# Side-chain changes in an antibody Fv against a MarR family protein

The target, a MarR family protein from the Rhizobium/Agrobacterium group: MVPSGSITADGLSFSALASRRILENKLPEETAQARLKQIGMMNVLHYMVNAGRELTVATIVAETGLTRTGVNEVILPLVQKGLVIERLSTNTMGRGKARVFTVSSALLPSPSDR

The starting Fv: VH: EVQLQESGPSLVKPSQTLSLTCSVTGDSTINYYSSWIRKFPGNKLEYMGYIHYDGDTSYHPSLKSRISITRDTSKNQYYLQLNSVTTEDTATYYCARILFYYWGQGTSVTVSS VL: DIVLTQSPATLSVTPGDSVSLSCRASQSDDGIPHWYQQKSHESPRLLIKYPDELISGIPSRFSGSGSGTDFTLSINSVETEDFGMYFCQQLLFSESTFGGGTKLEIK

The predicted pose of the binder on its target:
């Protein structure tokens, strides 16, 4: 038996809410296979967050075994759909930006300002 | 189907503020990032910035001191405000959404005295 | 900051010629290149996403390729309707940028 995850204000699990958002919000030219990859990615991101992992392209590559391009191709639609939020910060070398992701608060118990 | 339409003045004097509106029809709930792009004389495109549904914004560094992008989700509109314009801001302004699949028709803005 | 360099700036061809347009990114990154066509007095139109995925309704004479920092848009047997501007874009949301464009014109 798998322990239930956090319950949102809707009474739905993280996975159910993310899946609903992905399946109901199709991007132009998006395939069904792409949406299944997006659902899988959200579950991986949820697992990583619950394990205390920082979400970057590099940590997601390490967790999934996808290429950096493969990660970005799945993450970009998720950011566009508002399920993943990209933030940029200056890295410690001071010359570039580091991409850090969070899972959207819309998948959490409290509703956003909708 | 998603449709975007820009509106606003076609002529603005230098030092004034340019204000444009993007009106969105169709499915606005899918579009968490709403963007502005401009095309200069000479066919160069510049990505100006975006606003996210939660109000987060990001702007091109060259514009950061004078640009503001805002939204009104109840009207399905988002807005561009560009302060202290000069003749170098003469361009066609586009709004765009959804990985730039959807573009407005563009609105031509001339900055001249 | 990422700079996209498109070459050539202008490409003069006769209908029926096959051509390649280059886009080079200043940094090796994982950005997702897109290609746009803009004809006179029209808005840009997305042609290709994910360097090689042709958008529905775009003729099959268009194709995209490349990886890393180097990307190519190819047009096999140019038709008169293909003349106009072509732009590449690298999609990194907070540093999204466009290349300088290639003008495809009739010789």
């Amino acid at each position: 038996m798998v322990p239930s995850g956090s319950i949102t204000a809707d009474g739905l699990s993280f996975s159910a809410l993310a899946s609903r958002r992905i399946l109901e919000n199709k991007l132009p030219e998006e395939t069904a296979q792409a949406r299944l990859k997006q659902i899988g990615m959200m579950n991986v991101l949820h697992y990583m967050v619950n394990a205390g992992r920082e979400l970057t392209v590099a940590t997601i590559v390490a967790e999934t075994g996808l290429t950096r391009t493969g990660v970005n191709e799945v993450i970009l639609p998720l950011v566009q759909k508002g399920l993943v939020i990209e933030r940029l910060s200056t890295n410690t070398m001071g010359r570039g930006k580091a991409r850090v992701f969070t899972v959207s608060s819309a998948l959490l118990p409290s509703p956003s300002d909708r | 189907e998603v449709q975007l339409q820009e509106s606003g003045p076609s002529l603005v004097k230098p030092s004034q503020t340019l204000s444009l509106t993007c009106s969105v029809t169709g499915d606005s709930t899918i579009n968490y990032y709403s963007s502005w792009i401009r095309k200069f004389p000479g066919n160069k495109l510049e990505y100006m910035g975006y606003i996210h549904y939660d109000g987060d914004t990001s702007y091109h560094p060259s514009l950061k001191s004078r640009i503001s992008i805002t939204r009104d989700t109840s009207k399905n509109q988002y807005y561009l405000q560009l302060n202290s314009v000069t003749t170098e801001d003469t361009a066609t302004y586009y709004c765009a959404r959804i990985l730039f699949y959807y573009w407005g028709q563009g609105t031509s803005v001339t900055v001249s005295s | 900051d990422i700079v996209l360099t498109q070459s050539p700036a202008t490409l003069s061809v006769t209908p029926g010629d096959s051509v390649s347009l280059s886009c080079r990114a200043s940094q090796s990154d994982d950005g997702i290149p897109h290609w746009y066509q803009q004809k006179s007095h029209e808005s840009p139109r997305l042609l290709i996403k994910y360097p090689d995925e042709l958008i529905s309704g775009i003729p099959s004479r268009f194709s995209g390729s490349g990886s890393g920092t180097d990307f190519t848009l190819s047009i096999n047997s140019v038709e008169t309707e293909d003349f106009g501007m072509y732009f590449c874009q690298q999609l990194l949301f907070s540093e999204s940028t466009f290349g300088g464009g290639t003008k495809l014109e009739i010789k």

Numbering runs sequentially along each chain, not by an antibody convention. Binder residues are marked heavy or light, and all others are the target's.

The site centres on a target helix that presents charged R68 and E73, polar N72 and Q80, and hydrophobic L76 and V79. Beside it lie the N25–E29 loop and the V84–L88 strand. At the start, the light chain covers most of the helix, while the heavy chain meets the loop and the helix's far end. All structures and binding outcomes here come from computation, not measurement.

## 1. Heavy Y53P/light G31N

Is predicted binding better after heavy Y53P/light G31N? Better, yes.

In CDR-H2, the tyrosine has no lasting target contact, whereas proline rests against G82. In CDR-L1, glycine grazes N72 and asparagine finds no regular partner. The pose shifts: heavy N31 and heavy Y32 reach N25, while hydrogen bonds to P28 and N72 disappear. Proline may reseat the binder by stiffening its loop, but neither change is tested alone. Both are carried forward.

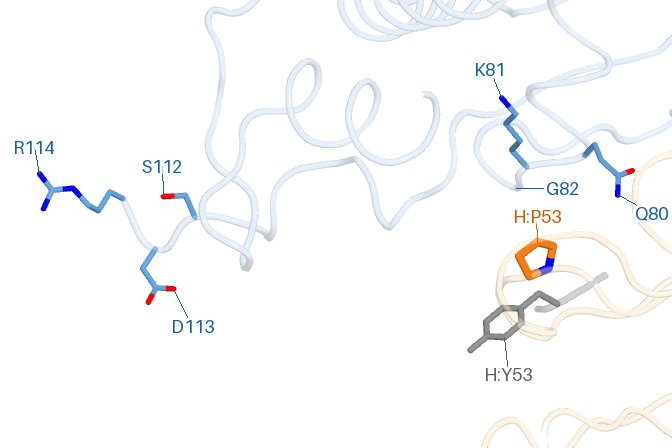
Heavy Y53P near target Q80, K81 and G82, with the old side chain gray, the new one orange and the target's residues blue. Throughout, dashed lines are the polar contacts of just the one model drawn; the text follows the consensus of the predictions, so the two can differ.

## 2. Heavy P53S

Is this binder improved by heavy P53S? It appears not; predicted binding is about the same.

Serine gives up the G82 contact, and the heavy chain lets go of N25. Meanwhile, light I32 meets N72 and light Y50 meets E73, which may compensate. Proline seems replaceable here, though it stays in the running best.

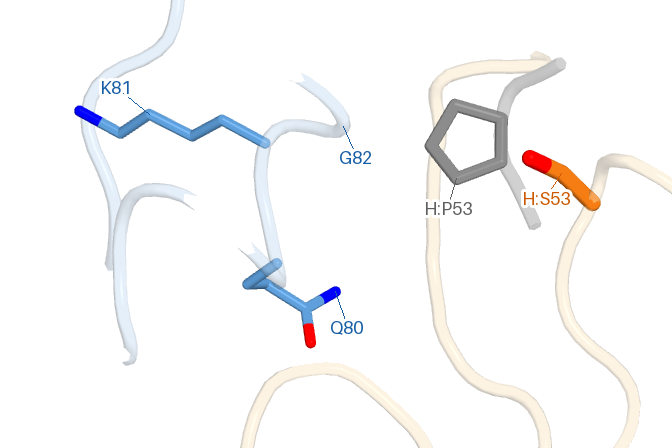
Heavy P53S beside target Q80, K81 and G82.

## 3. Heavy Y33L

True or false: relative to the running best, heavy Y33L is predicted to favor binding? True.

Both side chains lie against V79 and Q80, but with leucine the CDR-H1 backbone also hydrogen-bonds to Q80. Leucine remains hydrophobic while taking less room, which plausibly lets the main chain approach the helix. Light Y50 also gains packing and a hydrogen bond with T69. The change is kept.

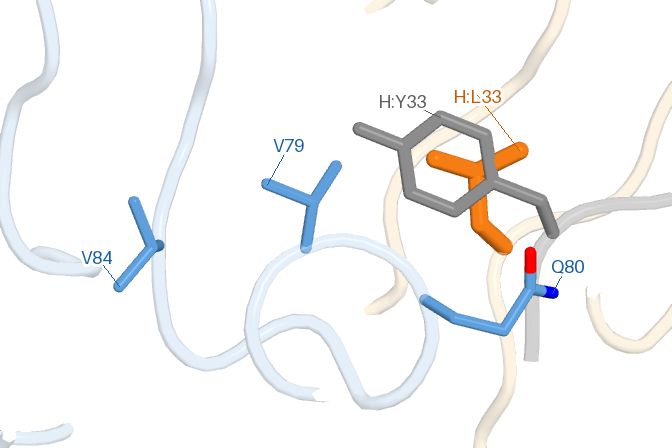
Heavy Y33L with target V79, Q80 and V84.

## 4. Heavy Y101L/light Y50F

Does heavy Y101L/light Y50F make the association less stable? Yes, the modelled association weakens.

Heavy 101, in CDR-H3, touches P28 either way. In CDR-L2, light Y50 hydrogen-bonds to T69 and spans N72, E73 and L76, while phenylalanine retains only E73. The hydroxyl may help position the ring on this partly polar surface, although the heavy change could also contribute.

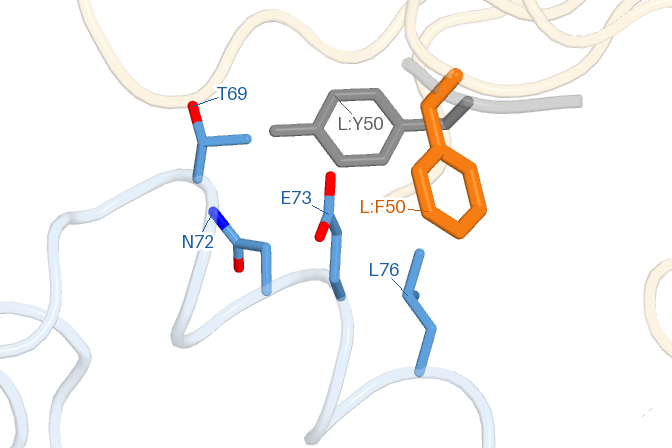
Light Y50F with target T69, N72, E73 and L76.

## 5. Heavy H52I/P53D

Were the binder to carry heavy H52I/P53D, how would it fare? Likely far worse than the running best.

Heavy H52 hydrogen-bonds to the backbone of G82 and V84 and contacts G82 and I85. Isoleucine's side chain cannot form such bonds and keeps only the G82 contact. Aspartate at heavy 53 leaves G82, and light Y50 loses its T69 bond. Since serine is tolerated at heavy 53, suspicion falls on removing the histidine, though the new charge may also cost something.

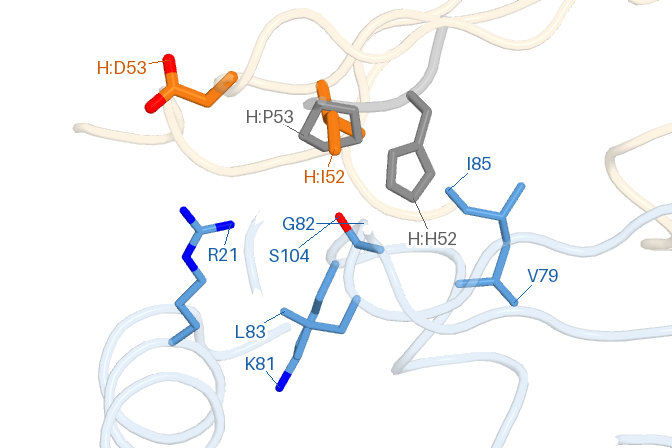
Heavy H52I/P53D near target K81, G82, I85 and S104.

## 6. Heavy I30W/light Y50V

Is binding better after heavy I30W/light Y50V, or not? It is predicted to be worse.

Neither residue at heavy 30, in CDR-H1, consistently reaches the target. Valine at light 50 abandons the tyrosine's whole patch from T69 to L76, probably because it is too short, and light P51 leaves E73. New contacts from heavy L99 to L76 and light D30 to N72 evidently fail to compensate.

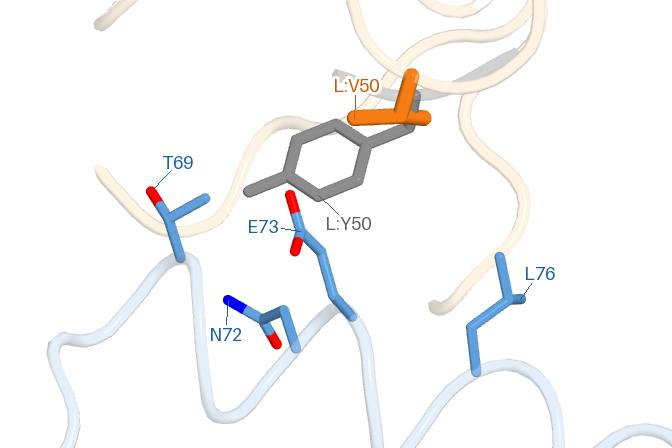
Light Y50V with target T69, N72, E73 and L76.

## 7. Light I32L

Is the binder improved by light I32L? Apparently not; the prediction hardly moves.

These equally sized hydrophobic residues both sit against N72 and L76 from CDR-L1. Heavy D54 gains contact with S104, while light Y50 parts from T69, suggesting that its hydrogen bond there is dispensable. The running best keeps isoleucine.

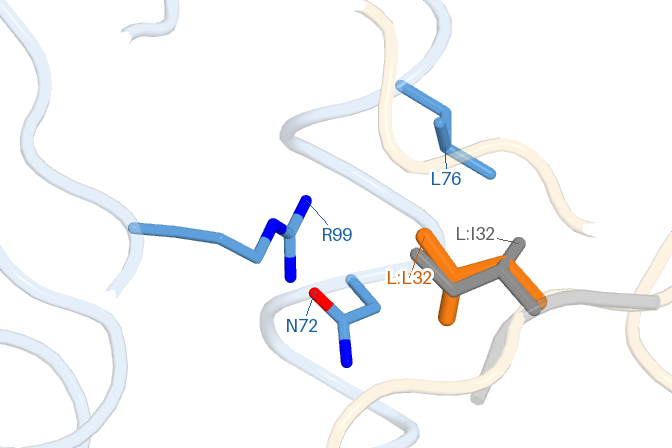
Light I32L with target N72, L76 and R99.

## 8. Heavy Y50F/R97H

True or false: heavy Y50F/R97H would favor binding? False; it is expected to disfavor binding.

Heavy Y50 in CDR-H2 only brushes E86, as heavy R97 in CDR-H3 does Q80, and neither replacement holds a contact. The clearer losses lie elsewhere, including heavy L99's backbone bond to Q80 and light I32's contact with L76. One or both original residues may support the shape of the binding loops.

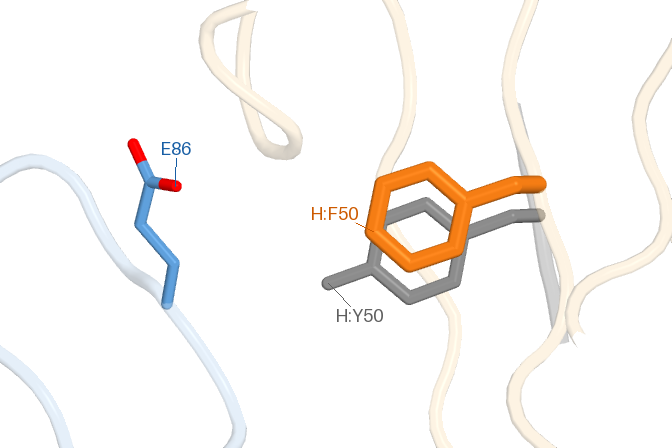
Heavy Y50F near target E86.

## 9. Heavy Y32L/I98T

Does heavy Y32L/I98T destabilize the association? No, computed stability is about the same.

Leucine in CDR-H1 preserves the tyrosine's contacts with N25, L27 and K81, but drops Q80 and the hydrogen bond to the K26 backbone. Threonine in CDR-H3 keeps P28 and adds L27, while heavy L99 picks up L76. Gains and losses seem to balance, and neither change is kept.

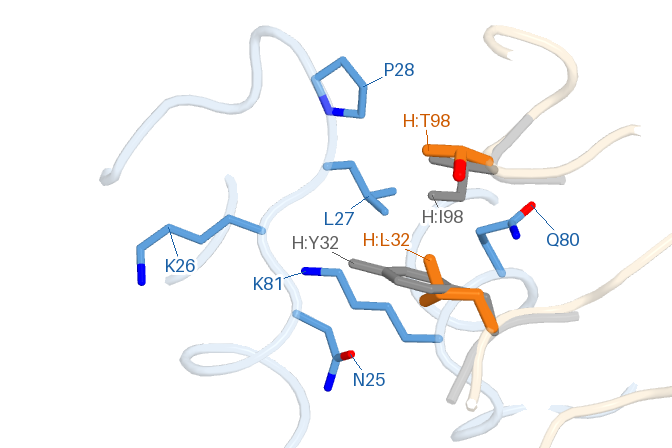
Heavy Y32L/I98T with target N25–P28, Q80 and K81.

## 10. Heavy Y101E/light S94E

How would a binder carrying heavy Y101E/light S94E fare? Likely far worse than the running best.

Beforehand, heavy Y101 leans on P28 and light S94, in CDR-L3, hydrogen-bonds to the L88 backbone. The variant cannot be placed reliably on the target, so its contacts are unknown. Burying a carboxylate beside proline or leucine is generally costly, and target E29 could add repulsion, but these explanations are conjecture.

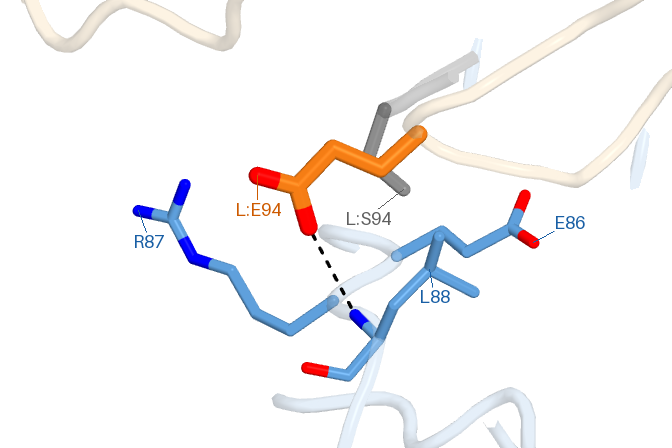
Light S94E near target E86, R87 and L88.

## 11. Heavy L33F/light D30K

Is binding better after heavy L33F/light D30K? No, it is predicted to be far worse.

Heavy L33 fits against V79 and Q80, while light D30, in CDR-L1, forms a salt bridge with R68 and touches R99. No dependable bound arrangement emerges for the variant. Phenylalanine may crowd the backbone's approach to Q80, and lysine would bring positive charge toward the arginines. Either could be responsible.

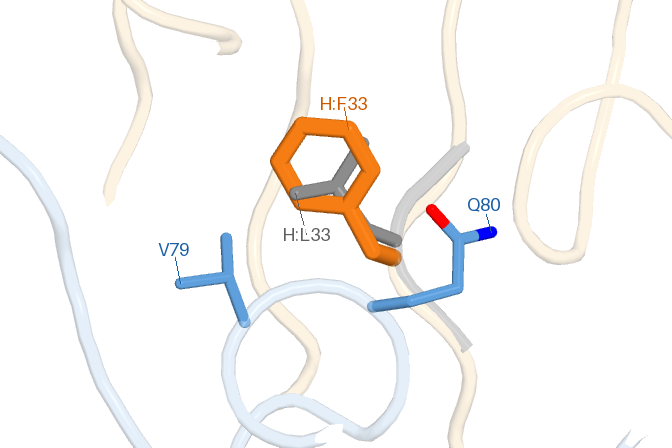
Heavy L33F with target V79 and Q80.

## 12. Heavy L33K/light L92T

Is the binder improved by heavy L33K/light L92T? It appears not; modelled binding worsens sharply.

Lysine retains a main-chain bond with Q80 but loses leucine's packing against V79 and Q80, consistent with a spot that prefers an uncharged side chain. In CDR-L3, light 92 trades its R99 contact for a glancing one with E86. Light I32 and light F93 also leave L76, and light Y50 leaves N72. The blame cannot be divided between the changes.

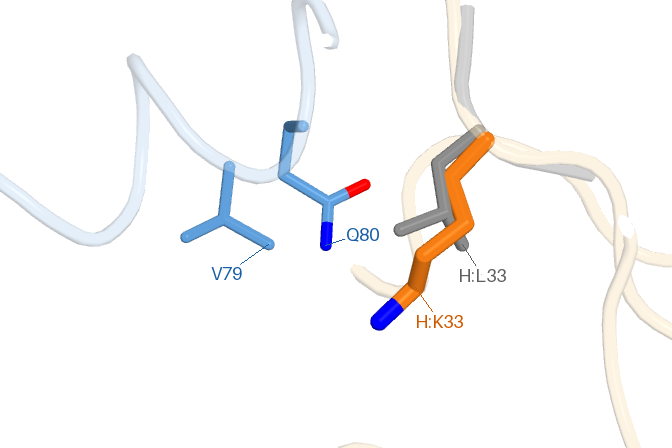
Heavy L33K with target V79 and Q80.

## 13. Heavy N31S/light I32L

True or false: heavy N31S/light I32L is predicted to favor binding over the running best? True.

In CDR-H1, heavy N31 only skims N25 and K81, whereas the shorter serine hydrogen-bonds to N25. Light 32 keeps N72 and L76, and light Y50 again loses its T69 bond. Because light I32L alone is neutral in variant 7, serine probably supplies the gain, alone or together with leucine. Its new bond may not be the whole explanation, since variant 2 loses an N25 bond at no net cost. Both changes are carried forward.

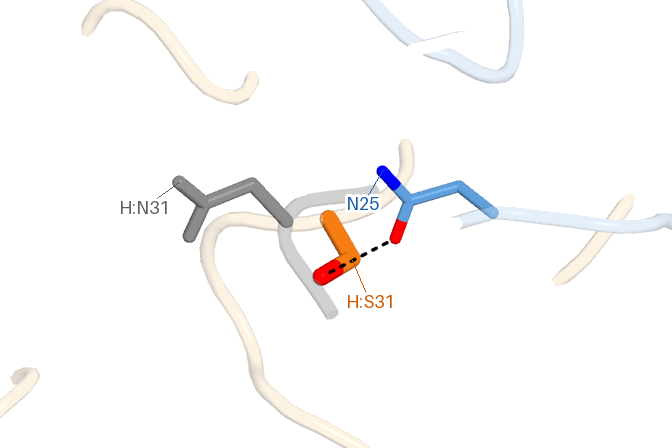
Heavy N31S beside target N25.

## 14. Light D30E/Y50L

Does light D30E/Y50L make the association less stable? Yes, it is computed to be less stable.

Light D30 forms salt bridges with R68 and R99 and a hydrogen bond with N72. The longer glutamate touches V57 and R99, but of those polar links it keeps only the R68 bridge. Leucine at light 50 meets E73 instead of N72 and L76, and light P51 loses E73. New contacts from light D1 to K97 and light S94 to R87 do not rescue the variant. Preserving charge and hydrophobicity seems insufficient when reach and shape differ.

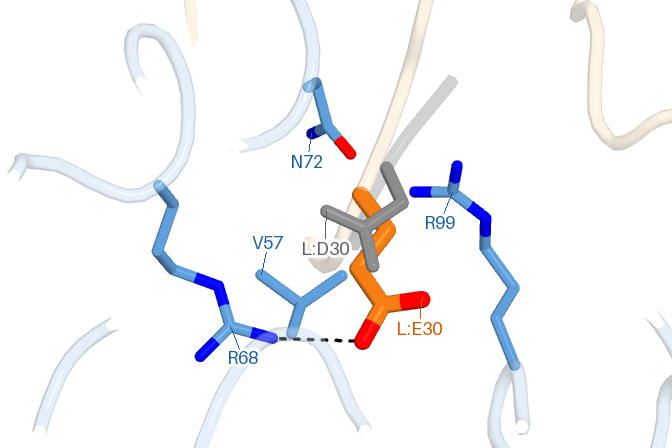
Light D30E with target V57, R68, N72 and R99.

## 15. Light L92Y

Were the binder to carry light L92Y, how would it fare? Likely worse than the running best.

Tyrosine touches R99 as leucine does, and light S94 gains L88. However, light D30 loses its packing with R99, light Y50 with N72, and light P51 with E73. The larger ring may nudge the other light loops out of position.

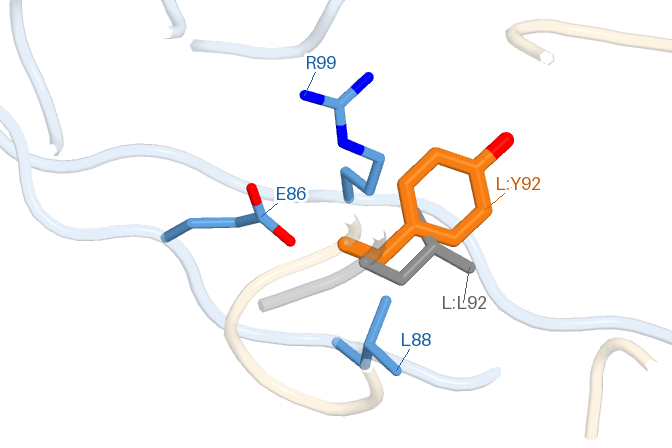
Light L92Y with target E86, L88 and R99.

## 16. Heavy I98L/light P51Q

Is binding better after heavy I98L/light P51Q, or not? Predicted binding is worse.

Leucine at heavy 98 keeps P28 and adds L27, as threonine does in neutral variant 9. That points toward CDR-L2, where glutamine loses proline's contacts with T69 and E73. Light L32 and light Y50 slip off N72, and light E53 comes close to the like-charged E73, although light L32 gains T69 and light L91 gains L76. Proline may hold this loop in a shape that suits the helix.

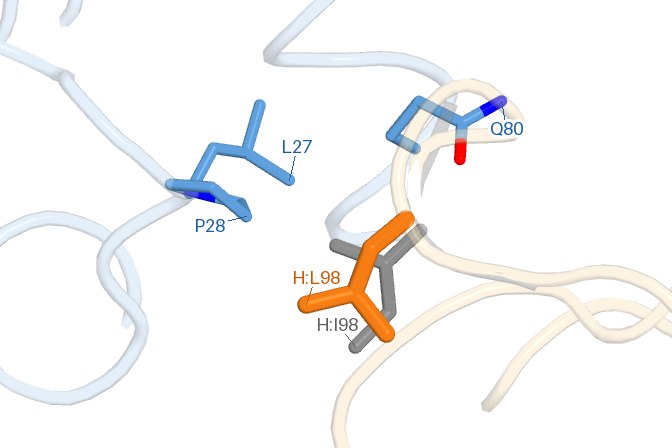
Heavy I98L with target L27, P28 and Q80.

## 17. Light I55L/E95L

Is this binder improved by light I55L/E95L? It appears not; computed binding worsens.

Light 55, in CDR-L2, goes from grazing E29 to resting against it. In CDR-L3, light E95 contacts L88 and forms a salt bridge with K97, while leucine does neither. Light-chain packing with R99, N72 and E73 also thins. Losing the charge pair is a plausible cause, though it is not tested alone.

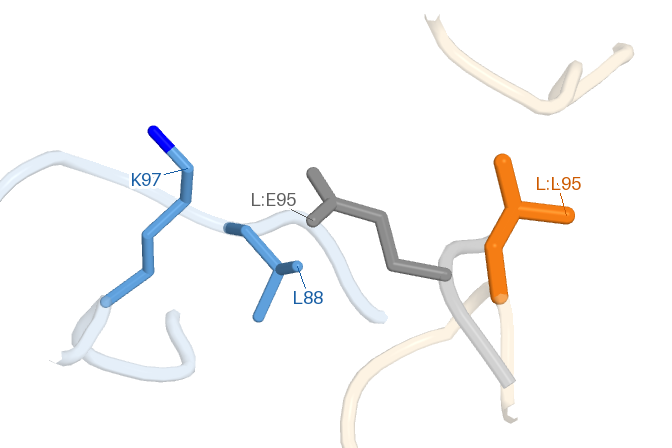
Light E95L with target L88 and K97.

## What this target wants

The overall best is variant 13, which carries heavy N31S/Y33L/Y53P and light G31N/I32L. It is predicted to bind far better than the start, with moderate confidence in the modelled interface.

Its sequence: VH: EVQLQESGPSLVKPSQTLSLTCSVTGDSTISYLSSWIRKFPGNKLEYMGYIHPDGDTSYHPSLKSRISITRDTSKNQYYLQLNSVTTEDTATYYCARILFYYWGQGTSVTVSS VL: DIVLTQSPATLSVTPGDSVSLSCRASQSDDNLPHWYQQKSHESPRLLIKYPDELISGIPSRFSGSGSGTDFTLSINSVETEDFGMYFCQQLLFSESTFGGGTKLEIK

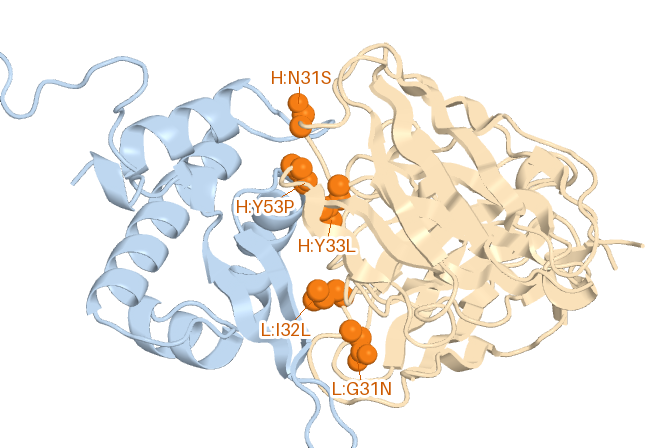
The final complex, with the target pale blue, the binder pale orange and the side chains that differ from the start as orange spheres.

On the heavy chain, the predictions favor leucine at 33, lying against target V79 and Q80 with its backbone bonded to Q80. This is the best-isolated gain. They also favor a small hydrogen-bonding serine at heavy 31 facing N25 and, on evidence from paired changes, histidine at heavy 52 beside G82 and I85 and tyrosine at heavy 101 against P28. Heavy 32, 53 and 98 tolerate some variation.

On the light chain, they favor tyrosine at 50 and proline at 51 along the target helix, leucine or isoleucine at light 32 beside L76, and leucine at light 92 against R99. Acidic residues appear to suit the target's basic ones, with light D30 facing R68 and R99 and light E95 facing K97.

The predictions argue against aromatic or positively charged residues at heavy 33, an aromatic ring at light 92, smaller replacements for light Y50, positive charge at light 30, and glutamates at heavy 101 and light 94. They also caution against altering heavy Y50 and heavy R97, despite their slight contact with the target. Most of these warnings come from paired changes, so they apply more firmly to the pairs than to any one position.